Student: The target is an RCK C-terminal domain-containing protein from Lysinibacillus.

Target sequence: MQDLEIVEASKGSGVIIKSYEMAARFVRQFQDVQSVHELQNELLISIQKQQQELLHLQEKTKQLISRTEHFRSVNPFIPYQIEMTADSPCIHHTLQELNFWQNTSSTIVGIRRGNELLLSPGPYASIEEGDIIYFIGNDESLGRVQSFLYPN

Starting minibinder: NSLKEMFLLAIVAFAPLLAKENEEEAEMLKEMAKEAQNDEELAEELVEAVFEALDESEDEDELFKNMSRKLRRVMRRYRRRRRRRRR

The two are predicted to dock like this:
């Protein structure tokens, strides 16, 4: 059935008005379908763009991991670290009072306290709960330091 | 645990090895690492030197040589900056 209401204008004013209404409805429906297709295309493009961004982030993450592993594998100067908790009897004592080097054969290179890092601390620096102790030594240093700081 | 602080810790850990060749340079390197915590230009120079040494090195012997060379270059620039500020 063609759009007979539009084409049959000869059947009087009532038929002409009905034909115009049907043609207008058809045009609106076509425009609505076109708008949905345009929205679908925009959503697909947006999804593809986000997928590209995710792949880029994954690639950056792999590069960061690879550089970190390379850094660890070729850099013997990365210090060991250990976190201080209330379980340690060493809390509130200075490095000198503990005789840290003599008891562990390890050299402390830094102490992190909150947001601050104390590089190359002296003998009067104390160890406090929540500190991260950075130290260097030989292959046995981590075990010796763990046993010294947490004897139980 | 920022990346900057990890590099500064590594520099302090490197200083005893440099002290075997030159104790004065080792002490200056530790001083520079401490200053770099509040001097972003110095921190960037030190971090870049360590990155370049790592990228150019395939083993520990090369890493020591490249670290020593790169960090000494930063030390020379640091000494020149201190002299100019004093004048």
């Amino acid at each position: 059935m063609q759009d007979l209401e539009i084409v049959e204008a000869s059947k009087g004013s009532g038929v002409i008005i009905k034909s115009y209404e049907m043609a207008a409805r058809f045009v609106r429906q076509f425009q609505d379908v076109q708008s949905v297709h345009e929205l679908q295309n925009e959503l697909l493009i947006s999804i593809q763009k986000q997928q590209q961004e995710l792949l880029h982030l994954q690639e950056k993450t792999k590069q960061l991991i690879s550089r970190t592993e390379h850094f660890r594998s070729v850099n013997p100067f990365i210090p060991y670290q250990i976190e201080m908790t209330a379980d340690s009897p060493c809390i509130h004592h200075t490095l000198q009072e503990l005789n840290f080097w003599q008891n562990t054969s390890s050299t402390i290179v830094g102490i992190r306290r909150g947001n601050e890092l104390l590089l190359s601390p002296g003998p009067y620096a104390s160890i406090e709960e929540g500190d991260i102790i950075y130290f260097i030594g030989n292959d046995e240093s981590l075990g010796r330091v763990q046993s010294f700081l947490y004897p139980n | 645990n920022s990346l900057k602080e990890m590099f500064l810790l590594a520099i302090v850990a490197f200083a005893p090895l440099l002290a075997k060749e030159n104790e004065e340079e080792a002490e200056m390197l530790k001083e520079m690492a401490k200053e770099a915590q509040n001097d972003e230009e110095l921190a960037e120079e030190l971090v870049e030197a360590v990155f370049e040494a790592l990228d150019e090195s395939e083993d520990e012997d090369e890493l020591f040589k490249n670290m020593s060379r790169k960090l000494r270059r930063v030390m020379r620039r640091y000494r020149r900056r201190r002299r100019r500020r004093r004048r």

All structures and outcomes here are computed predictions, untested by experiment.

What happens in the first trial, with the binder mutations Leu9 to Val and Ala13 to Leu?

Tutor: They are predicted to impair binding severely. In the starting design's first helix, Leu9 nestles among the target's Val109, Leu117, Leu119 and Tyr134, while Ala13 meets its Phe77 and Ile136. The variant cannot be placed reliably on the target. Valine may underfill one hydrophobic site, or leucine crowd the other. The starting design remains the baseline.

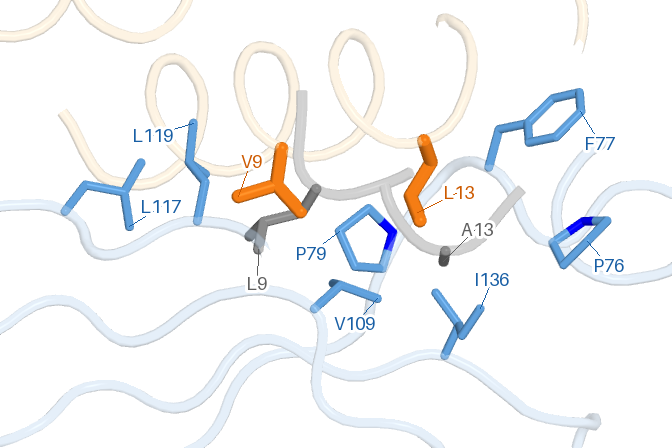
Leu9 to Val and Ala13 to Leu near target Phe77, Val109, Leu117 and Ile136, with old side chains gray, new ones orange and target residues blue. Each close-up shows one of several predicted models, with close polar atoms joined by dashes; only those that persist from model to model count as bonds in the text.

Student: What about Asn1 to Asp with Leu8 to Ile?

Tutor: That design is far less likely to bind, by the model. Binder position 1 has no stable contact either way, and position 8 still touches target Leu119, so the contacts don't explain it. Isoleucine's branching near the backbone may suit the helix poorly, but neither mutation is isolated.

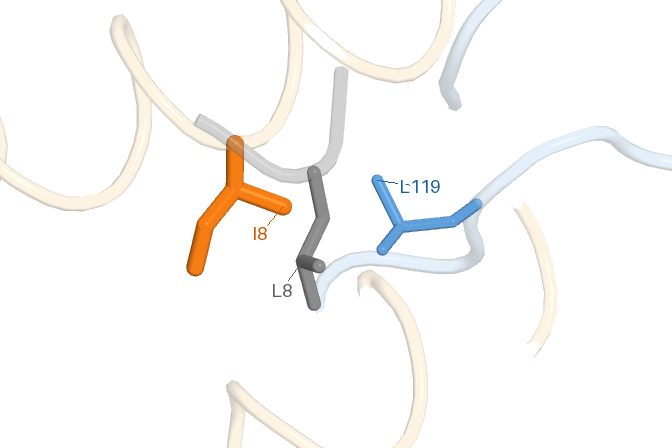
Leu8 to Ile beside target Leu119.

Student: And Ala10 to Val with Leu54 to Met?

Tutor: Predicted binding is about the same. Ala10 only grazes target Phe77, whereas valine rests against it, Phe71 and Asn75. In the third helix, methionine keeps leucine's contact with target Phe71 and adds His70, Val74 and Asn75. Touching more of the target brings no clear benefit here, so neither mutation is kept.

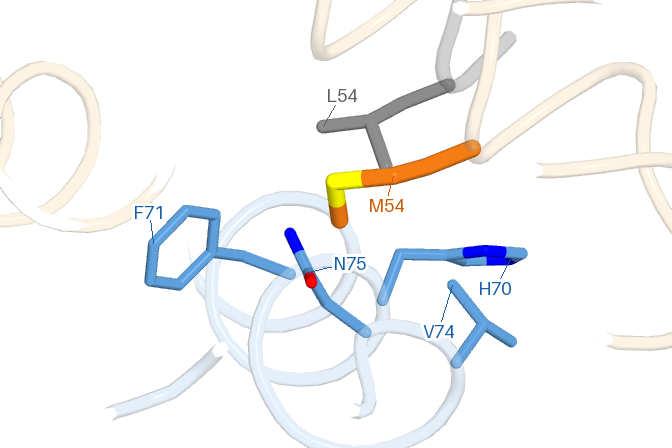
Leu54 to Met among target His70, Phe71, Val74 and Asn75.

Student: What does Gln37 to Leu do?

Tutor: It is predicted to diminish binding sharply. From the binder's second helix, Gln37 hydrogen-bonds to the backbone of target Leu117 and leans on Leu119. With leucine, no dependable binding arrangement emerges. Its side chain cannot form that hydrogen bond, which suggests that a polar anchor matters here.

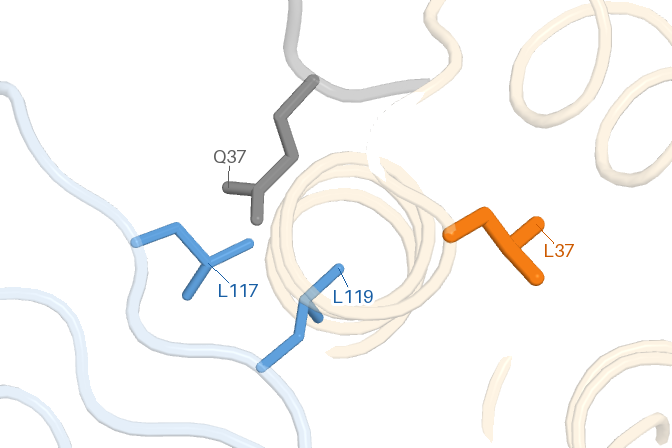
Gln37 to Leu, overlaid on the earlier design's pose, beside target Leu117 and Leu119.

Student: How do Leu9 to Thr and Leu54 to Tyr fare?

Tutor: Together they are predicted to impair binding. Thr9 still reaches target Leu117 and Tyr134 but loses Val109 and Leu119, while Tyr54 keeps target Phe71 and adds Val74. A small polar residue plausibly covers leucine's hydrophobic patch less well. That fits the earlier valine at position 9, although both trials include a second mutation.

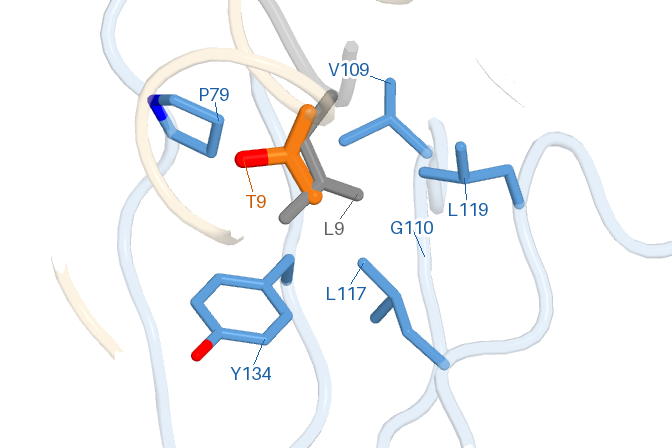
Leu9 to Thr near target Val109, Leu117, Leu119 and Tyr134.

Student: What about Leu8 to Ala with Glu58 to Ala?

Tutor: The design is about as likely to bind, by the model. Ala8 still touches target Leu119, and the binder's loop position 58 gives up only a glancing contact with target Val74. A large side chain seems unnecessary at position 8. The baseline stays.

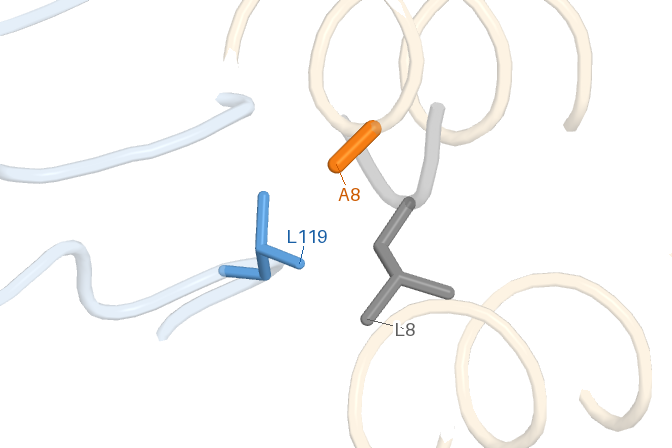
Leu8 to Ala next to target Leu119.

Student: And Glu60 to Arg with Leu63 to Gln?

Tutor: This pair in the fourth helix is predicted to diminish binding. Arg60 reaches target Val74 and Pro76, where glutamate has no lasting contact. However, Gln63 gives up leucine's contacts with target Asn75 and Phe77 and merely brushes Val74. That loss may outweigh the gain.

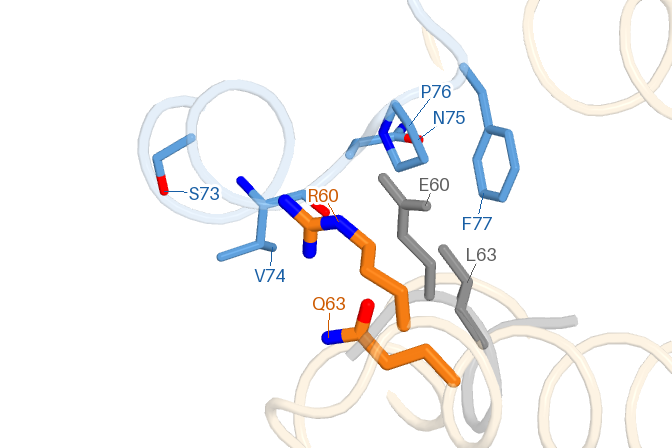
Glu60 to Arg and Leu63 to Gln near target Val74, Asn75, Pro76 and Phe77.

Student: What comes of Pro16 to Gln with Asp55 to Glu?

Tutor: They are predicted to improve binding, and both enter the baseline. Neither original residue engages the target consistently. Gln16 now lies against target Thr107 and Ile136, while Glu55 just reaches target His70. The binder's Met6 and Ala10 also gain contact with target Phe71. Removing proline may regularize the first helix while extending its binding face, though the credit could belong to either mutation.

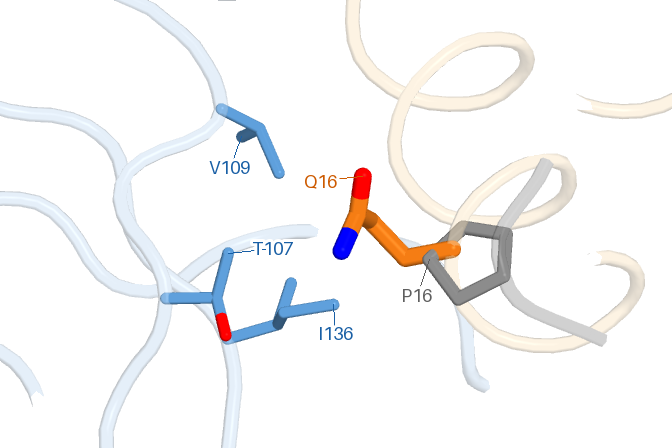
Pro16 to Gln near target Thr107, Val109 and Ile136.

Student: From there, what about Glu5 to Asp and Gln16 to Val?

Tutor: The result is more likely to bind, by the model, and becomes the baseline. Asp5 keeps the contact with target Leu117 and forms a salt bridge with Arg112, which Glu5 makes in the starting design but lacks in the previous baseline. Val16 retains target Thr107 and Ile136. The shorter acid may position its charge better, and valine may better match the nonpolar Ile136.

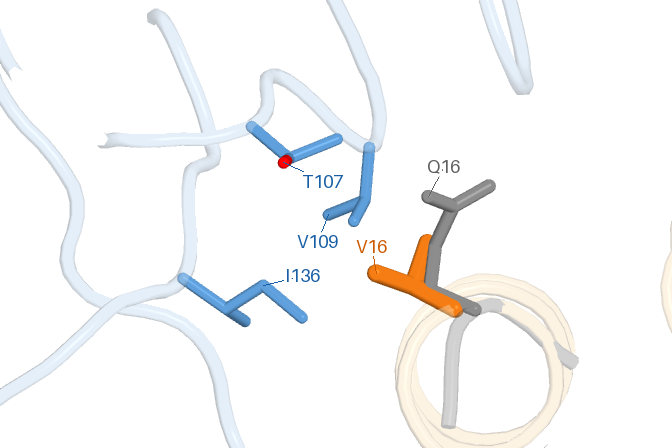
Gln16 to Val near target Thr107, Val109 and Ile136.

Student: How about Ala13 to His with Ala33 to Ile?

Tutor: These are predicted to impair binding. His13 keeps target Phe77 and Ile136 and adds a hydrogen bond to the Phe77 backbone, while Ile33 meets target Leu119 more fully. But binder Val16 loses target Thr107, and binder Lys30 loses target Ser120. The larger side chains may hold their neighbors off the surface.

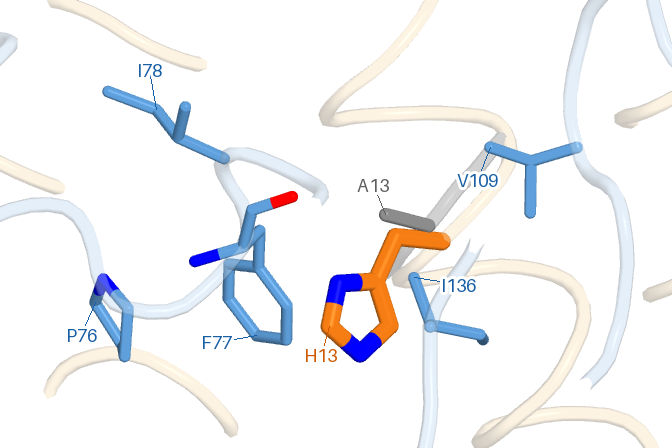
Ala13 to His near target Phe77, Val109 and Ile136.

Student: What does Phe51 to Leu do?

Tutor: It leaves predicted binding essentially unchanged and is not kept. Phenylalanine lies along target Arg67, which leucine hardly reaches, so that contact appears dispensable.

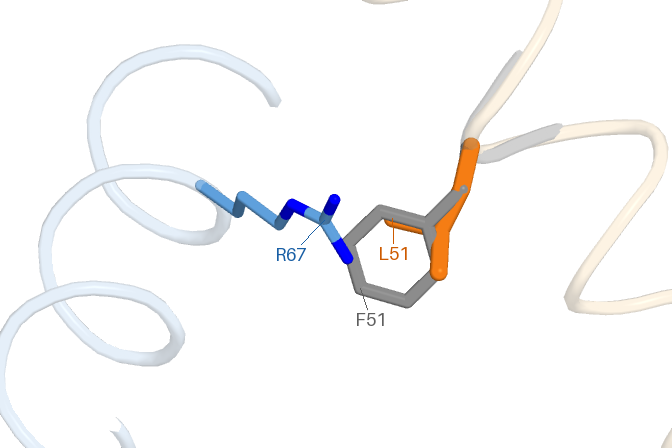
Phe51 to Leu beside target Arg67.

Student: And Asp59 to Ser?

Tutor: No real change in binding is predicted. Neither residue at this binder loop position stays in contact with the target, so the charge probably matters little. The baseline keeps aspartate.

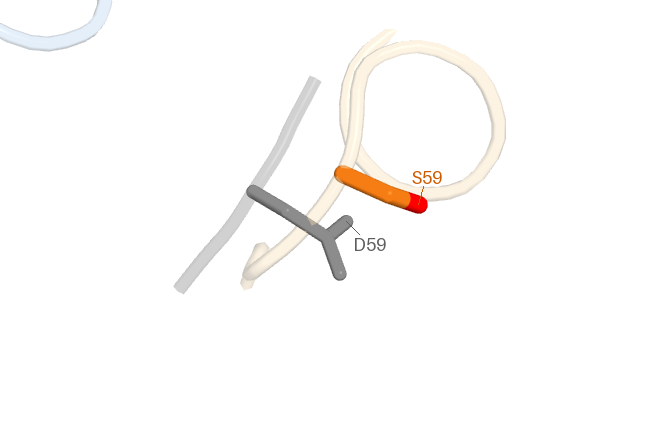
Asp59 to Ser, with no target residue close enough to draw.

Student: What happens with Asp5 to Tyr?

Tutor: The design is less likely to bind, by the model. Tyrosine touches target Arg112 and Leu117 and hydrogen-bonds to the backbone of Asn115, but the salt bridge is gone. Binder Ala13 also loses target Phe77. A neutral ring seems a poor substitute for a negative charge facing arginine.

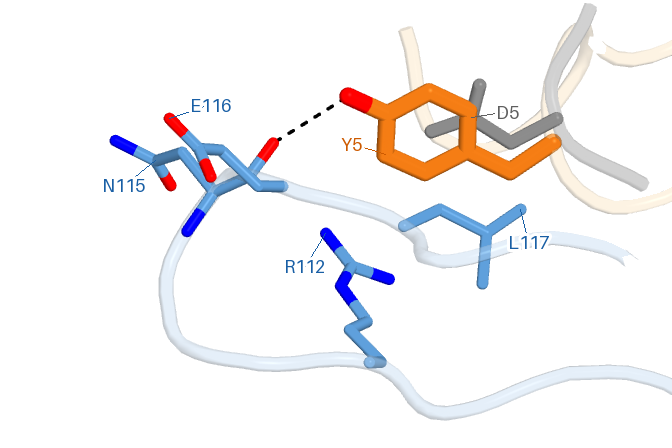
Asp5 to Tyr near target Arg112, Asn115 and Leu117.

Student: What about Phe64 to Met?

Tutor: Predicted binding holds about level. Both side chains rest on target Phe77, suggesting that a flexible hydrophobic residue serves as well as an aromatic one. The baseline keeps phenylalanine.

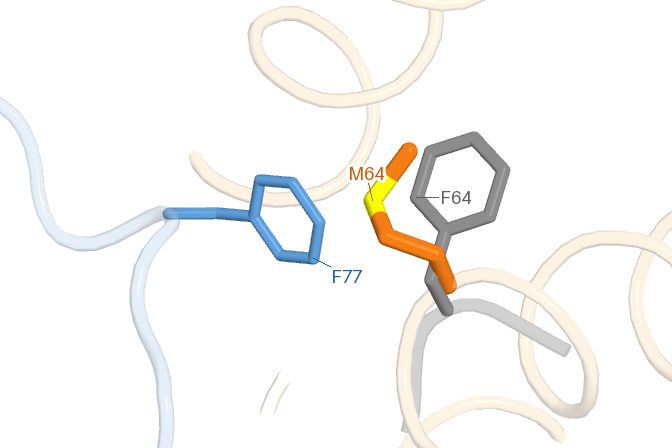
Phe64 to Met beside target Phe77.

Student: And Ala33 to Tyr together with Phe64 to Met?

Tutor: That combination is predicted to diminish binding greatly. Met64 still meets target Phe77 and is neutral alone, which points to Tyr33. Where alanine only skims target Leu119, tyrosine presses against it and hydrogen-bonds to Ser120. Meanwhile, binder Lys34 loses both of those target residues, and binder Lys30 loses Ser120. As with isoleucine, bulk here seems to displace useful neighbors.

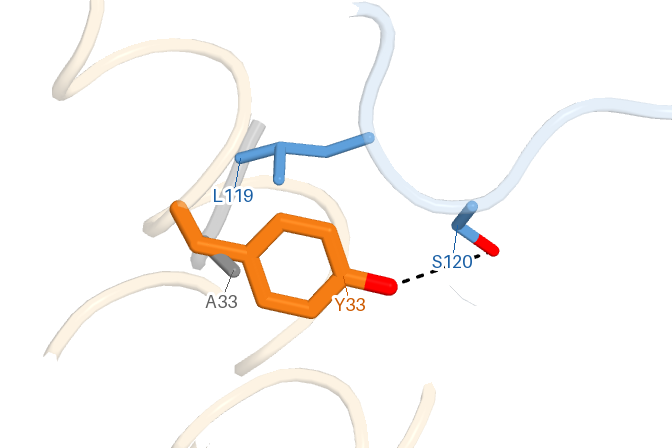
Ala33 to Tyr beside target Leu119 and Ser120.

Student: How do Leu8 to Ala and Phe64 to Trp fare?

Tutor: They make little difference to predicted binding, and neither is carried forward. Ala8 maintains contact with target Leu119, and Trp64 with target Phe77. Binder Glu60 loses target Pro76 and binder Leu63 loses Phe77, while binder Leu9 gains target Pro79. Both mutated positions seem tolerant of size changes.

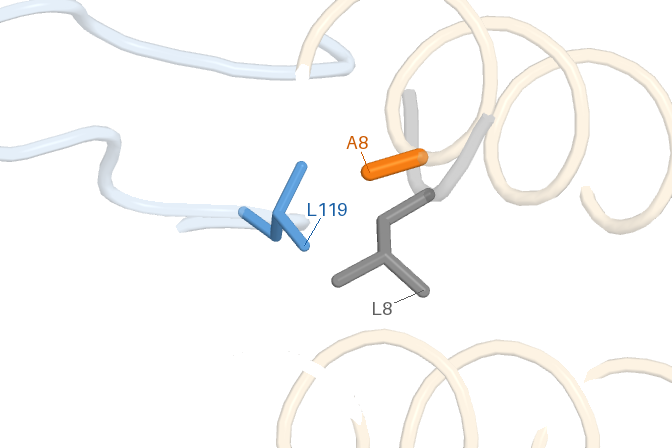
Leu8 to Ala beside target Leu119.

Student: What about Ala10 to Phe with Gln37 to Lys?

Tutor: They are predicted to impair binding. Lys37 preserves the hydrogen bond to the target's Leu117 backbone and the contact with Leu119. Phe10 trades target Phe71 for Thr68, Ile78 and Pro79, and the binder shifts position. The large ring may force a poorer fit, though lysine could share the blame.

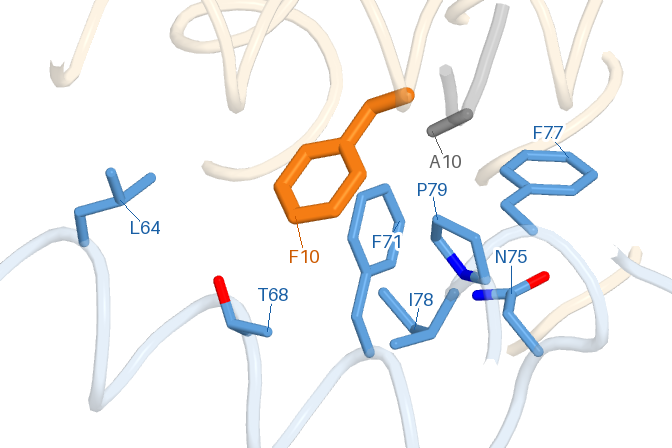
Ala10 to Phe near target Thr68, Phe71, Ile78 and Pro79.

Student: And Ala10 to Val alone?

Tutor: Binding is about equally likely, by the model. This position's contact moves from target Phe71 to Phe77, and the binder settles differently. A modest increase in size seems acceptable, but alanine stays in the baseline.

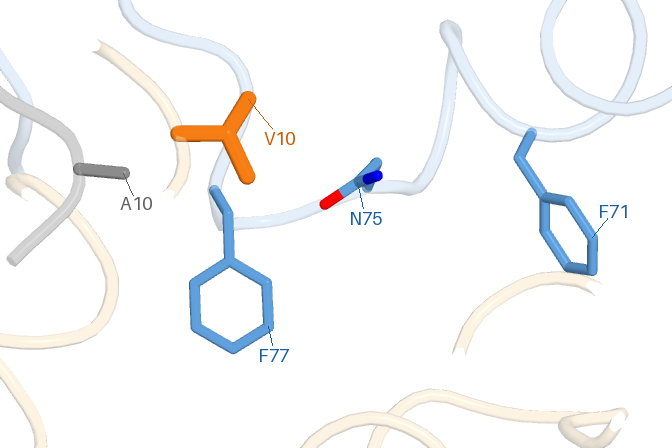
Ala10 to Val near target Phe71, Asn75 and Phe77.

Student: What does Leu63 to Lys do?

Tutor: It is predicted to boost binding and joins the baseline. Leucine touches Pro76 and Phe77 in a target loop. Lysine keeps Pro76, gives up Phe77 and hydrogen-bonds to the backbone of Val74, while binder Leu54 gains target Asn75. Lysine's long carbon chain probably preserves packing while delivering its amine to a backbone carbonyl, a combination the shorter glutamine does not achieve in its trial.

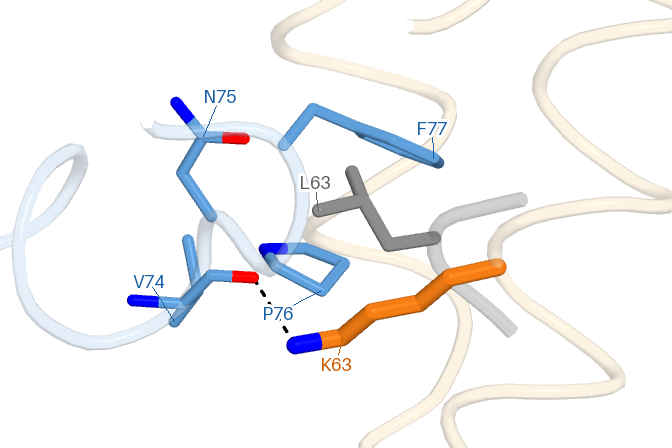
Leu63 to Lys near target Val74, Asn75, Pro76 and Phe77.

Student: Which design is best overall?

Tutor: This latest baseline, which is far more likely to bind than the starting design, by the model, and has a confidently predicted interface. It carries Glu5 to Asp, Pro16 to Val, Asp55 to Glu and Leu63 to Lys.

Its sequence is: NSLKDMFLLAIVAFAVLLAKENEEEAEMLKEMAKEAQNDEELAEELVEAVFEALEESEDEDEKFKNMSRKLRRVMRRYRRRRRRRRR

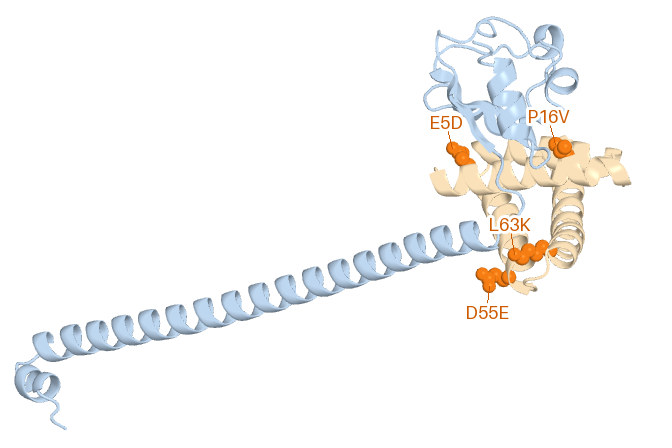
The final complex, with the target pale blue, the binder pale orange and side chains that differ from the start as orange spheres.

Student: So what does this target want from a binder?

Tutor: The predictions favor a hydrophobic face on the binder's first helix. Leu9 and Val12 cover the target's strands around Val109 and Leu119, while Ala13, Phe14, Val16 and Leu17 cover the region of its Ile136 and Phe77. Binder Met6, Phe7 and Leu54 gather around target Phe71.

Around that core, they favor specific polar partners: aspartate at binder position 5 for target Arg112, a hydrogen-bonding glutamine at 37 for the target's Leu117 backbone, and lysine at 63 for its Val74 backbone. Binder Glu55 also hydrogen-bonds to target His70, though its own contribution is not isolated.

The predictions argue against losing the acid at 5, making 37 nonpolar or putting bulk at 33. Paired mutations suggest, less firmly, avoiding isoleucine at 8, smaller residues at 9, large ones at 10 and 13, and proline at 16. Positions 51, 59 and 64 appear more forgiving. Added contacts seem to offer little when they come at the cost of those that hold the binder in place.